The target is N-(5'-phosphoribosyl)anthranilate isomerase from Alphaproteobacteria.

Target sequence: MRPEPDRFSPPPAPDRARSHAWQARLFSAMAMRDGGVVRRSKQDVEREMGYEALRAAVRARGFHLLECGDHYLVVCTARRMRIHR

Starting minibinder: DEEEEELSKALEEIVEKAVKIFRAILRGVPKKELEKYLKDLEKALKREMNIPSSIISKFLSKMIKLYESGKASIEELQEAFDELLDDIVEVLQ

Folding the sequences together gives this model.
């Protein structure tokens, strides 16, 4: 018989809950900004969900994901985009 | 793992139900229709997340107040939702 180390406790749920709540706020904003733009910092996105999860969520809704400076921009429409210079 | 998936699913459902309420308020639907959506959210918060009635009632009362104002903005609705989410996170700690 070998002793097993005590498992003291699982990681605190608050960090997971806060990240999922942050995501819920983002998804609510995307749903309510029909035709508008939702803007979030790259730092927040990486901390709370990750780029791939954001990209998947935007793609699932048929929206457009852009980068501008230190931010991601979600253009909340399935309509075609044209970029003018 | 399974608990994180359940939390994510529950919050996804809460967002969908909240958005329906926000749209109903912005459109000015009949109050009976709004009350149906409020009850659906209440059930989801209780059943899926075991959120205390005091937190749920605070949010639902704010929704009714904003509805009755006739001038609710998207920003006010989202701000109220942020408060609900903050309260939920505190309870889950």
């Amino acid at each position: 018989m070998r002793p097993e180390p005590d498992r003291f406790s699982p990681p605190p749920a608050p960090d997971r809950a806060r990240s999922h709540a942050w995501q819920a706020r983002l998804f609510s904003a995307m749903a309510m900004r029909d035709g508008g733009v939702v803007r979030r910092s790259k730092q927040d996105v990486e901390r709370e969900m990750g780029y791939e999860a954001l990209r998947a969520a935007v793609r699932a809704r048929g929206f457009h994901l852009l980068e501008c400076g230190d931010h991601y921009l979600v253009v909340c429409t399935a309509r075609r985009m044209r970029i003018h210079r | 793992d399974e608990e994180e998936e359940e939390l994510s699913k529950a919050l996804e459902e809460i967002v969908e139900k909240a958005v329906k309420i926000f749209r109903a308020i912005l459109r000015g639907v009949p109050k009976k229709e709004l009350e149906k959506y409020l009850k659906d959210l209440e059930k989801a918060l209780k059943r899926e997340m075991n959120i205390p009635s005091s937190i749920i009632s605070k949010f639902l009362s704010k929704m009714i107040k904003l509805y009755e104002s006739g001038k609710a903005s998207i920003e006010e609705l989202q701000e109220a939702f942020d408060e609900l989410l903050d309260d939920i996170v505190e309870v889950l700690q």

All structures and effects on binding described here are computed predictions, and none has been confirmed by experiment.

## Trial 1: E75→V/F81→Y

Both mutations lie in the binder's helix 4, where E75 grazes target R33 and F81 rests on target S28. Binding-wise, the variant is predicted to be severely impaired. It has no reliable placement on the target, so there are no new contacts to read, and neither mutation can be singled out.

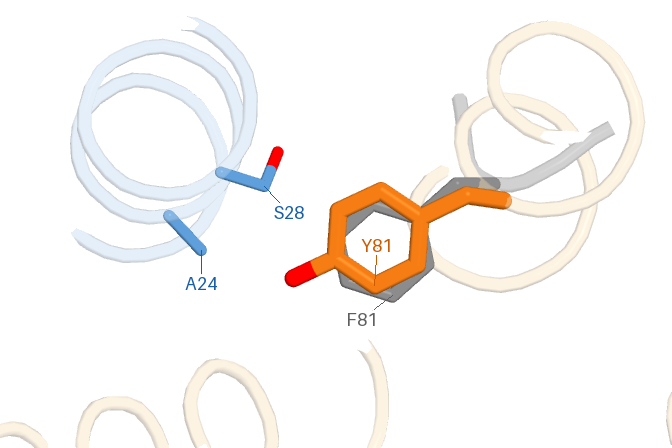
F81→Y near target A24 and S28, with the old side chain in gray, the new one in orange and target residues in blue. Only one of the repeated predictions is pictured each time, with dashes for its possible hydrogen bonds; the text goes by what most predictions agree on, which may be fewer bonds.

## Trial 2: S8→Y

S8, in binder helix 1, only brushes target H20. Basically, S8→Y pushes predicted binding sharply downward. The tyrosine lies against target H20 and F27, so the loss comes despite added contact. Perhaps the ring is too bulky to fit without straining the neighbouring packing.

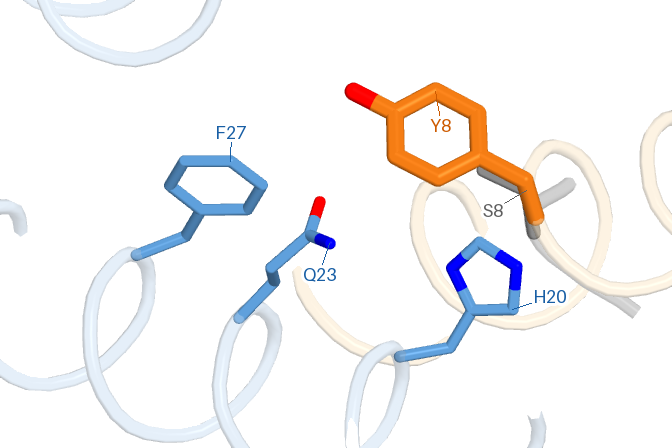
S8→Y with target H20, Q23 and F27.

## Trial 3: F81→H/Q93→D

Binder F81 sits against target S28, while the terminal Q93 skims target P14 and R18. Modelled binding after F81→H/Q93→D is much weaker, and no dependable pose emerges. A smaller, more polar ring may serve position 81 poorly, but its effect cannot be separated from that of the new aspartate.

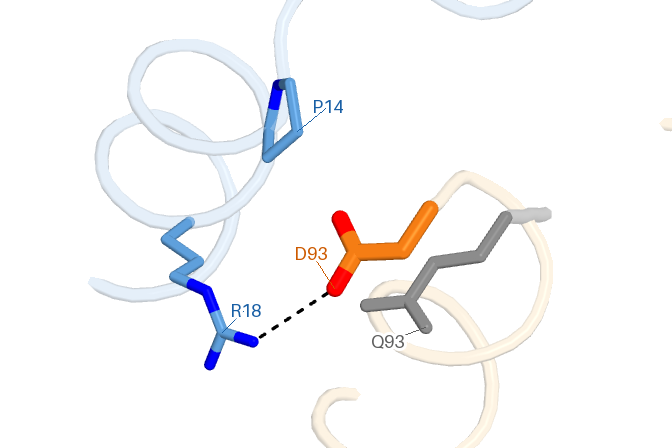
Q93→D with target P14 and R18.

## Trial 4: E4→D/Q78→E

In helix 1, E4 contacts target R16 and hydrogen-bonds to H20. In helix 4, Q78 lightly touches target S28, A29, M32 and R33. For binding to the target, the pair is predicted to be beneficial, and this variant becomes the working design. D4 gives up target H20 but forms a salt bridge with R16, and E78 forms another with target R33. Pairing acids with arginines at opposite ends of the site plausibly explains the gain, though either mutation could be responsible.

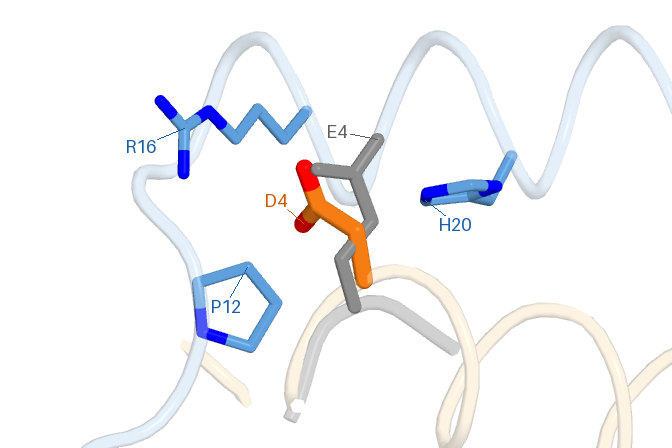
E4→D with target P12, R16 and H20, the earlier binder superposed on the new pose.

## Trial 5: E48→N

E48, in binder helix 2, makes no lasting contact with the target. Set against the working design, E48→N brings essentially no predicted change and is not kept. The asparagine also stays off the interface, which probably explains the result. A contact between binder Q93 and target P14 disappears at no evident cost.

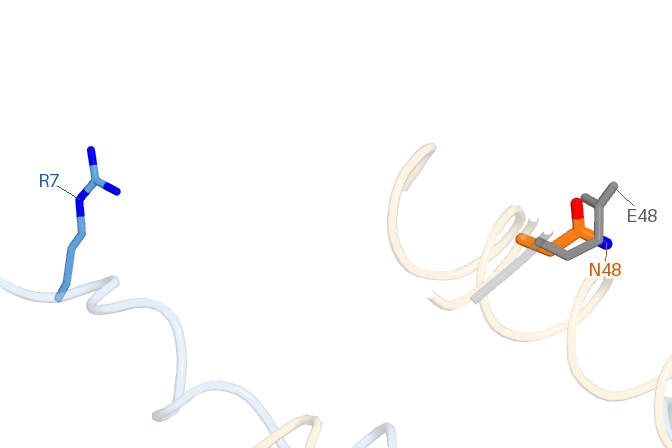
E48→N with target R7.

## Trial 6: I74→L

I74, in helix 4, just reaches target M32 and R33. When introduced into this binder, I74→L improves predicted binding, and it is carried forward. The leucine now settles against target M32. The two side chains have the same volume, so the gain probably comes from shape: branching farther from the backbone may bring a methyl group closer to the methionine.

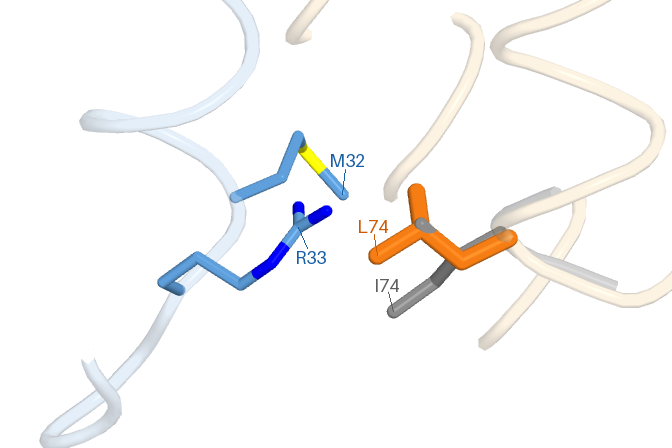
I74→L with target M32 and R33.

## Trial 7: L74→K

Lysine replaces the leucine that now leans on target M32. In terms of binding, the L74→K variant is computed to be badly impaired, so leucine stays. K74 hydrogen-bonds to the backbone of target M32 in place of the packing contact. That bond probably cannot repay the lost hydrophobic contact and the cost of partly desolvating a charge.

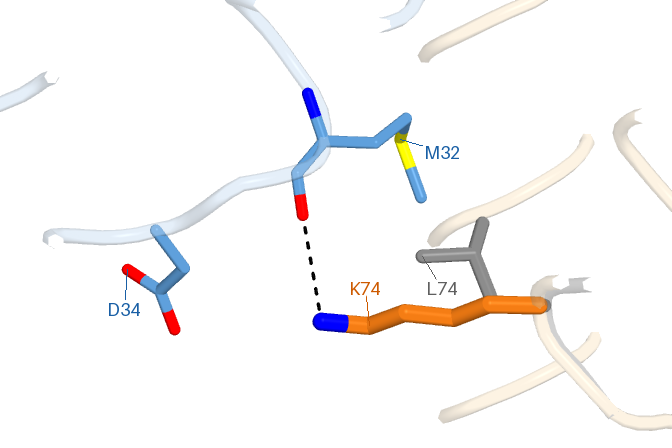
L74→K with target M32 and D34, the earlier binder superposed on the new pose.

## Trial 8: I64→R

I64 lies in binder helix 3, away from the target. In effect, I64→R moves predicted binding nowhere, and it is set aside. The arginine finds no steady partner on the target either, so even this large change in chemistry presumably goes unfelt at the interface.

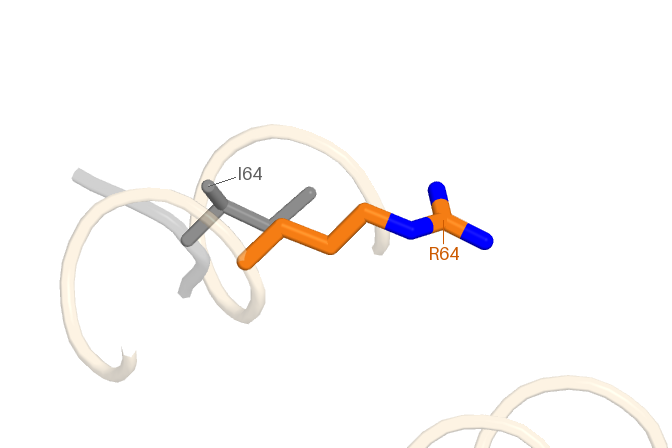
I64→R, with no target residue near enough to appear.

## Trial 9: L7→V/V19→P

Along helix 1, L7 contacts target A17 and H20, and V19 contacts target A31 and M32. Binding after L7→V/V19→P is expected to be far weaker. P19 retains its partners, but V7 keeps only target A17, and binder V15 loses target F27 and S28. New contacts from binder S8 to target H20 and from binder L11 to target A21 do not compensate. Proline lacks the amide hydrogen a helix needs and may distort helix 1, although the shorter valine could also contribute.

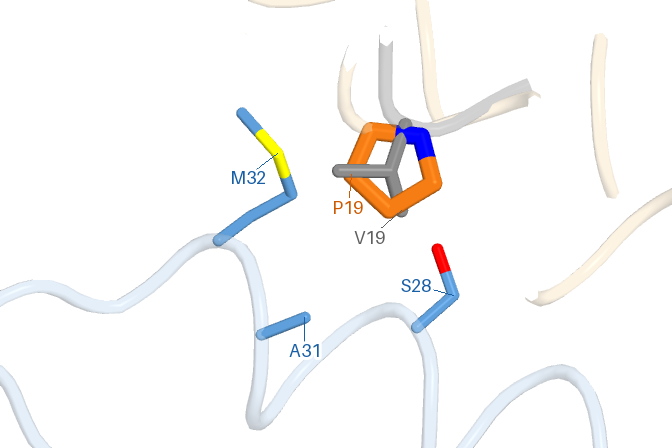
V19→P with target S28, A31 and M32, the earlier binder superposed on the new pose.

## Trial 10: L11→F

L11, in helix 1, lies against target H20. For predicted binding, L11→F is beneficial, and it joins the working design. The ring covers both H20 and A21 of the target. Elsewhere, binder L7 reaches target R16, binder V19 reaches target S28, and binder Q93 hydrogen-bonds to target D15. The small alanine probably leaves room for a broad ring, which may help the whole binder seat more closely.

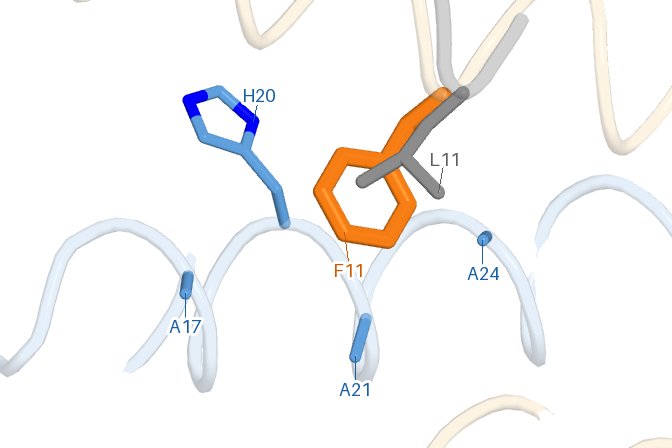
L11→F with target A17, H20, A21 and A24.

## Trial 11: F81→Y

Binder F81, resting on target S28, becomes tyrosine again, this time alone. Compared with the working design, predicted binding is about the same, and phenylalanine stays. Y81 keeps target S28 and adds R25. Binder E78 also forms a salt bridge with that arginine, while binder L85 loses target A24. This tolerance suggests that E75→V, or the combination, caused the loss in trial 1, although the binder has changed since then.

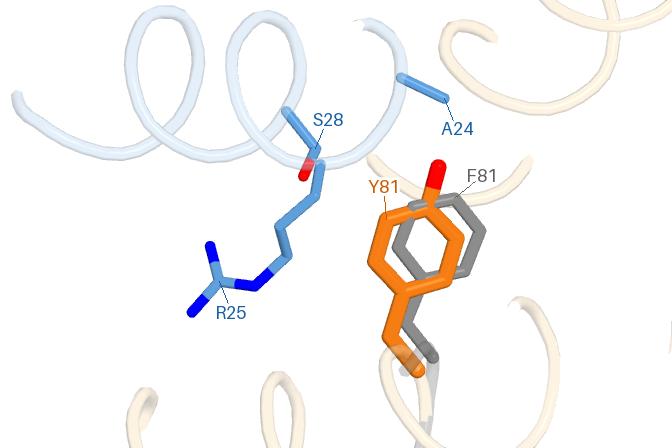
F81→Y with target A24, R25 and S28.

## Trial 12: D1→E/V15→A

The binder's terminal D1 forms a salt bridge with target R16, and V15 in helix 1 contacts target A24, F27 and S28. Introduced together, these mutations have no appreciable effect on modelled binding and are not retained. E1 loses the bridge, and A15 touches only target A24. Binder L7 and L85 each shed a contact, but binder S8, F11 and E78 pick up target H20, A24 and R25, respectively. This repacking may offset the losses.

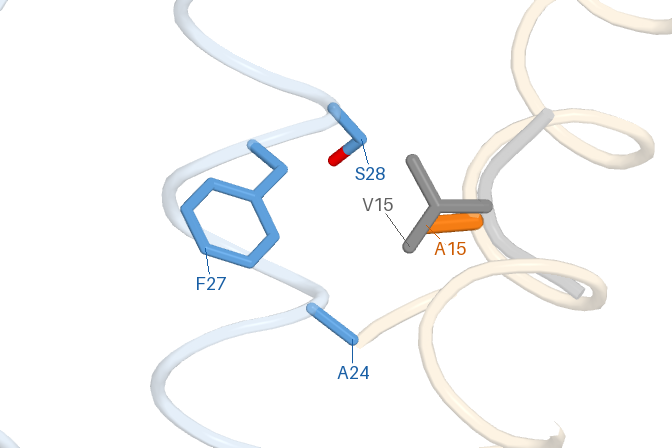
V15→A with target A24, F27 and S28.

## Trial 13: L26→F

L26, late in helix 1, makes glancing contact with target M32. Binding-wise, the L26→F variant is predicted to be unchanged, and leucine remains. The ring does pack against the methionine, but binder V19, F22, R23 and L74 already surround it, so there may be little left to bury.

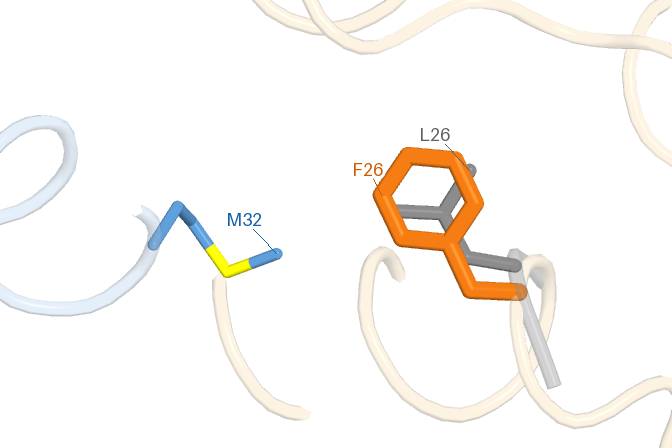
L26→F with target M32.

## Trial 14: E3→D

E3, at the start of helix 1, has a salt bridge to target R16. Basically, E3→D leaves computed binding where it is, and it is not adopted. The shorter acid loses the bridge. An exposed ion pair is often worth little, and binder D1 and D4 offer other negative charges nearby, which may explain the tolerance.

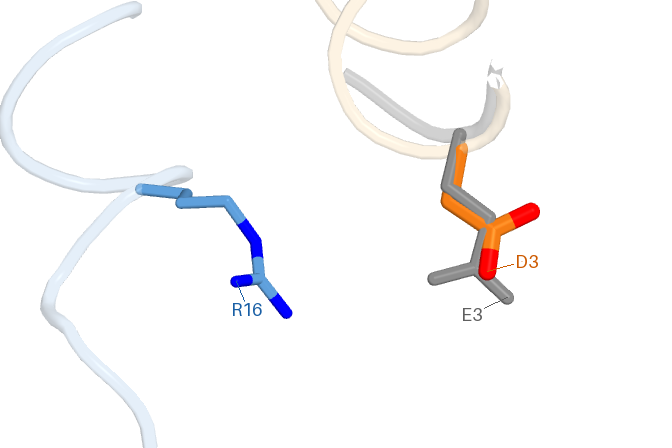
E3→D with target R16.

## Trial 15: S8→E

Glutamate now replaces the helix 1 serine that skims target H20. Predicted binding after S8→E is much the same, so serine stays. E8 packs against the histidine with no evident benefit. Its flexible chain may adapt to a space that the rigid tyrosine of trial 2 cannot.

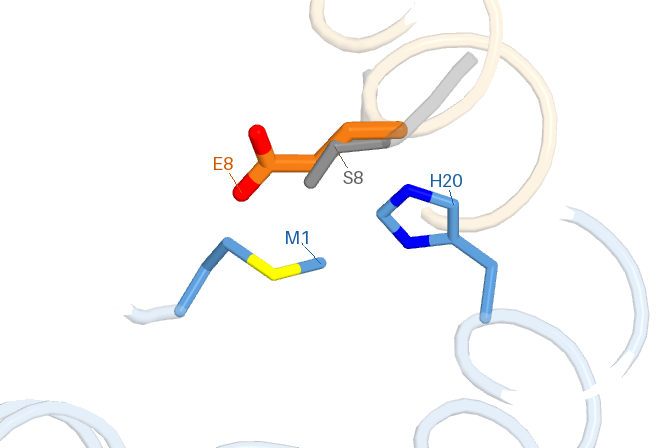
S8→E with target M1 and H20.

## Trial 16: R23→E

Binder R23, in helix 1, hydrogen-bonds to the backbone of target A31 and lies along M32. For binding to the target, R23→E is predicted to be strongly detrimental. The glutamate makes no lasting contact, and the binder adopts a different pose. Arginine probably anchors the end of the target helix, where free carbonyls welcome a positive hydrogen-bond donor and disfavor an acid.

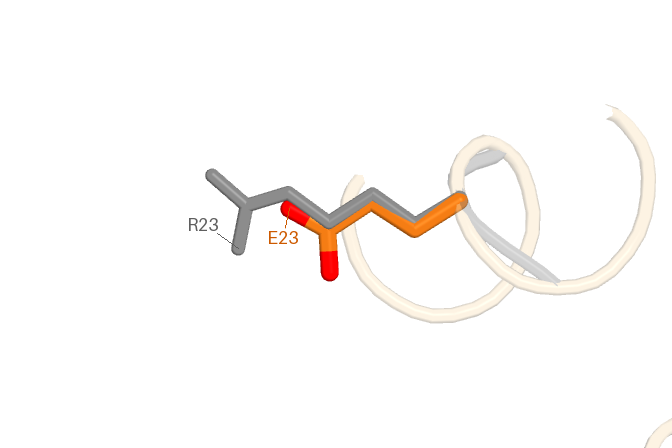
R23→E, with the earlier binder superposed on the new pose and no target residue close enough to show.

## Trial 17: F81→I

Isoleucine replaces the helix 4 ring that sits on target S28. Against the working design, F81→I is a predicted step backward. I81 scarcely reaches the serine, and the contacts that binder L7, V19 and Q93 gain in trial 10 disappear. Since tyrosine alone is tolerated, this position seems to need the reach of a large aromatic side chain.

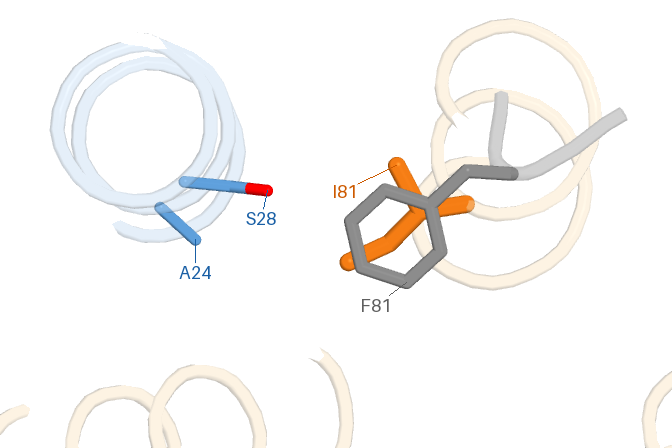
F81→I with target A24 and S28.

## Trial 18: E3→Y

Binder E3, paired with target R16, now becomes tyrosine. When introduced into this binder, E3→Y has no real effect on predicted binding and is left out. Y3 only grazes target A13 and R16, while binder Q93 trades its hydrogen bond to target D15 for contact with P14. Again, the salt bridge from position 3 looks dispensable.

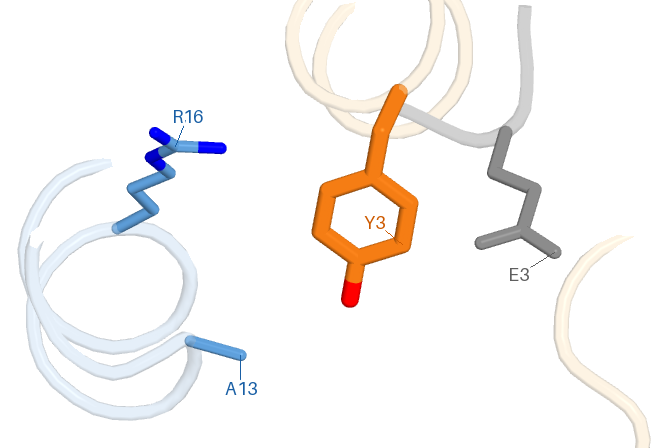
E3→Y with target A13 and R16.

## The final design and what the target wants

The best design carries E4→D/L11→F/I74→L/Q78→E. It is predicted to bind far better than the starting minibinder, and its interface is modelled with confidence.

Final sequence: DEEDEELSKAFEEIVEKAVKIFRAILRGVPKKELEKYLKDLEKALKREMNIPSSIISKFLSKMIKLYESGKASLEELEEAFDELLDDIVEVLQ

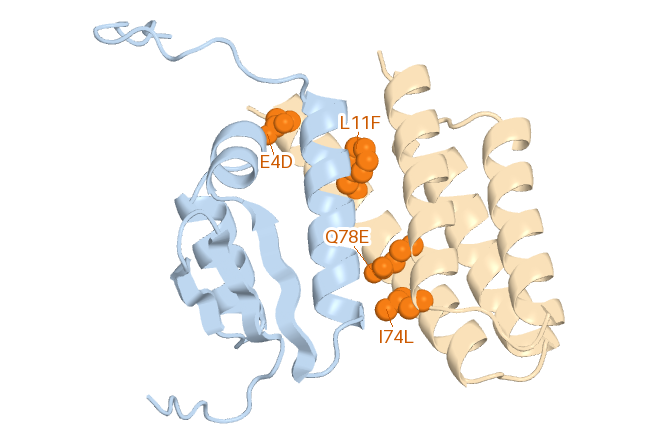
The final complex, with the target in pale blue, the binder in pale orange and side chains that differ from the start as orange spheres.

The predictions favor a hydrophobic face, built from binder helices 1 and 4, laid along the target's alanine-rich helix. Binder L7, F11, V15 and V19 form one side of it, and F81, L85, V89 and L92 the other. Phenylalanine does better than leucine at position 11, and position 81 suits phenylalanine or tyrosine. Around target M32, binder F22 and L74 supply nonpolar packing, while binder R23 donates a hydrogen bond to the backbone of target A31.

The models also favor acids facing the target's arginines: binder E78 at target R33, binder D82 at target R25, and an acidic N-terminus at target R16. In the final complex, binder D4 rests on that arginine and hydrogen-bonds to target H20, while the individual bridges from positions 1 and 3 appear expendable.

The changes to avoid in the binder, on these predictions, are an acid at 23, lysine at 74, isoleucine at 81, tyrosine at 8 and probably proline within helix 1. Little is expected from extra contact at the rim or from mutations away from the interface.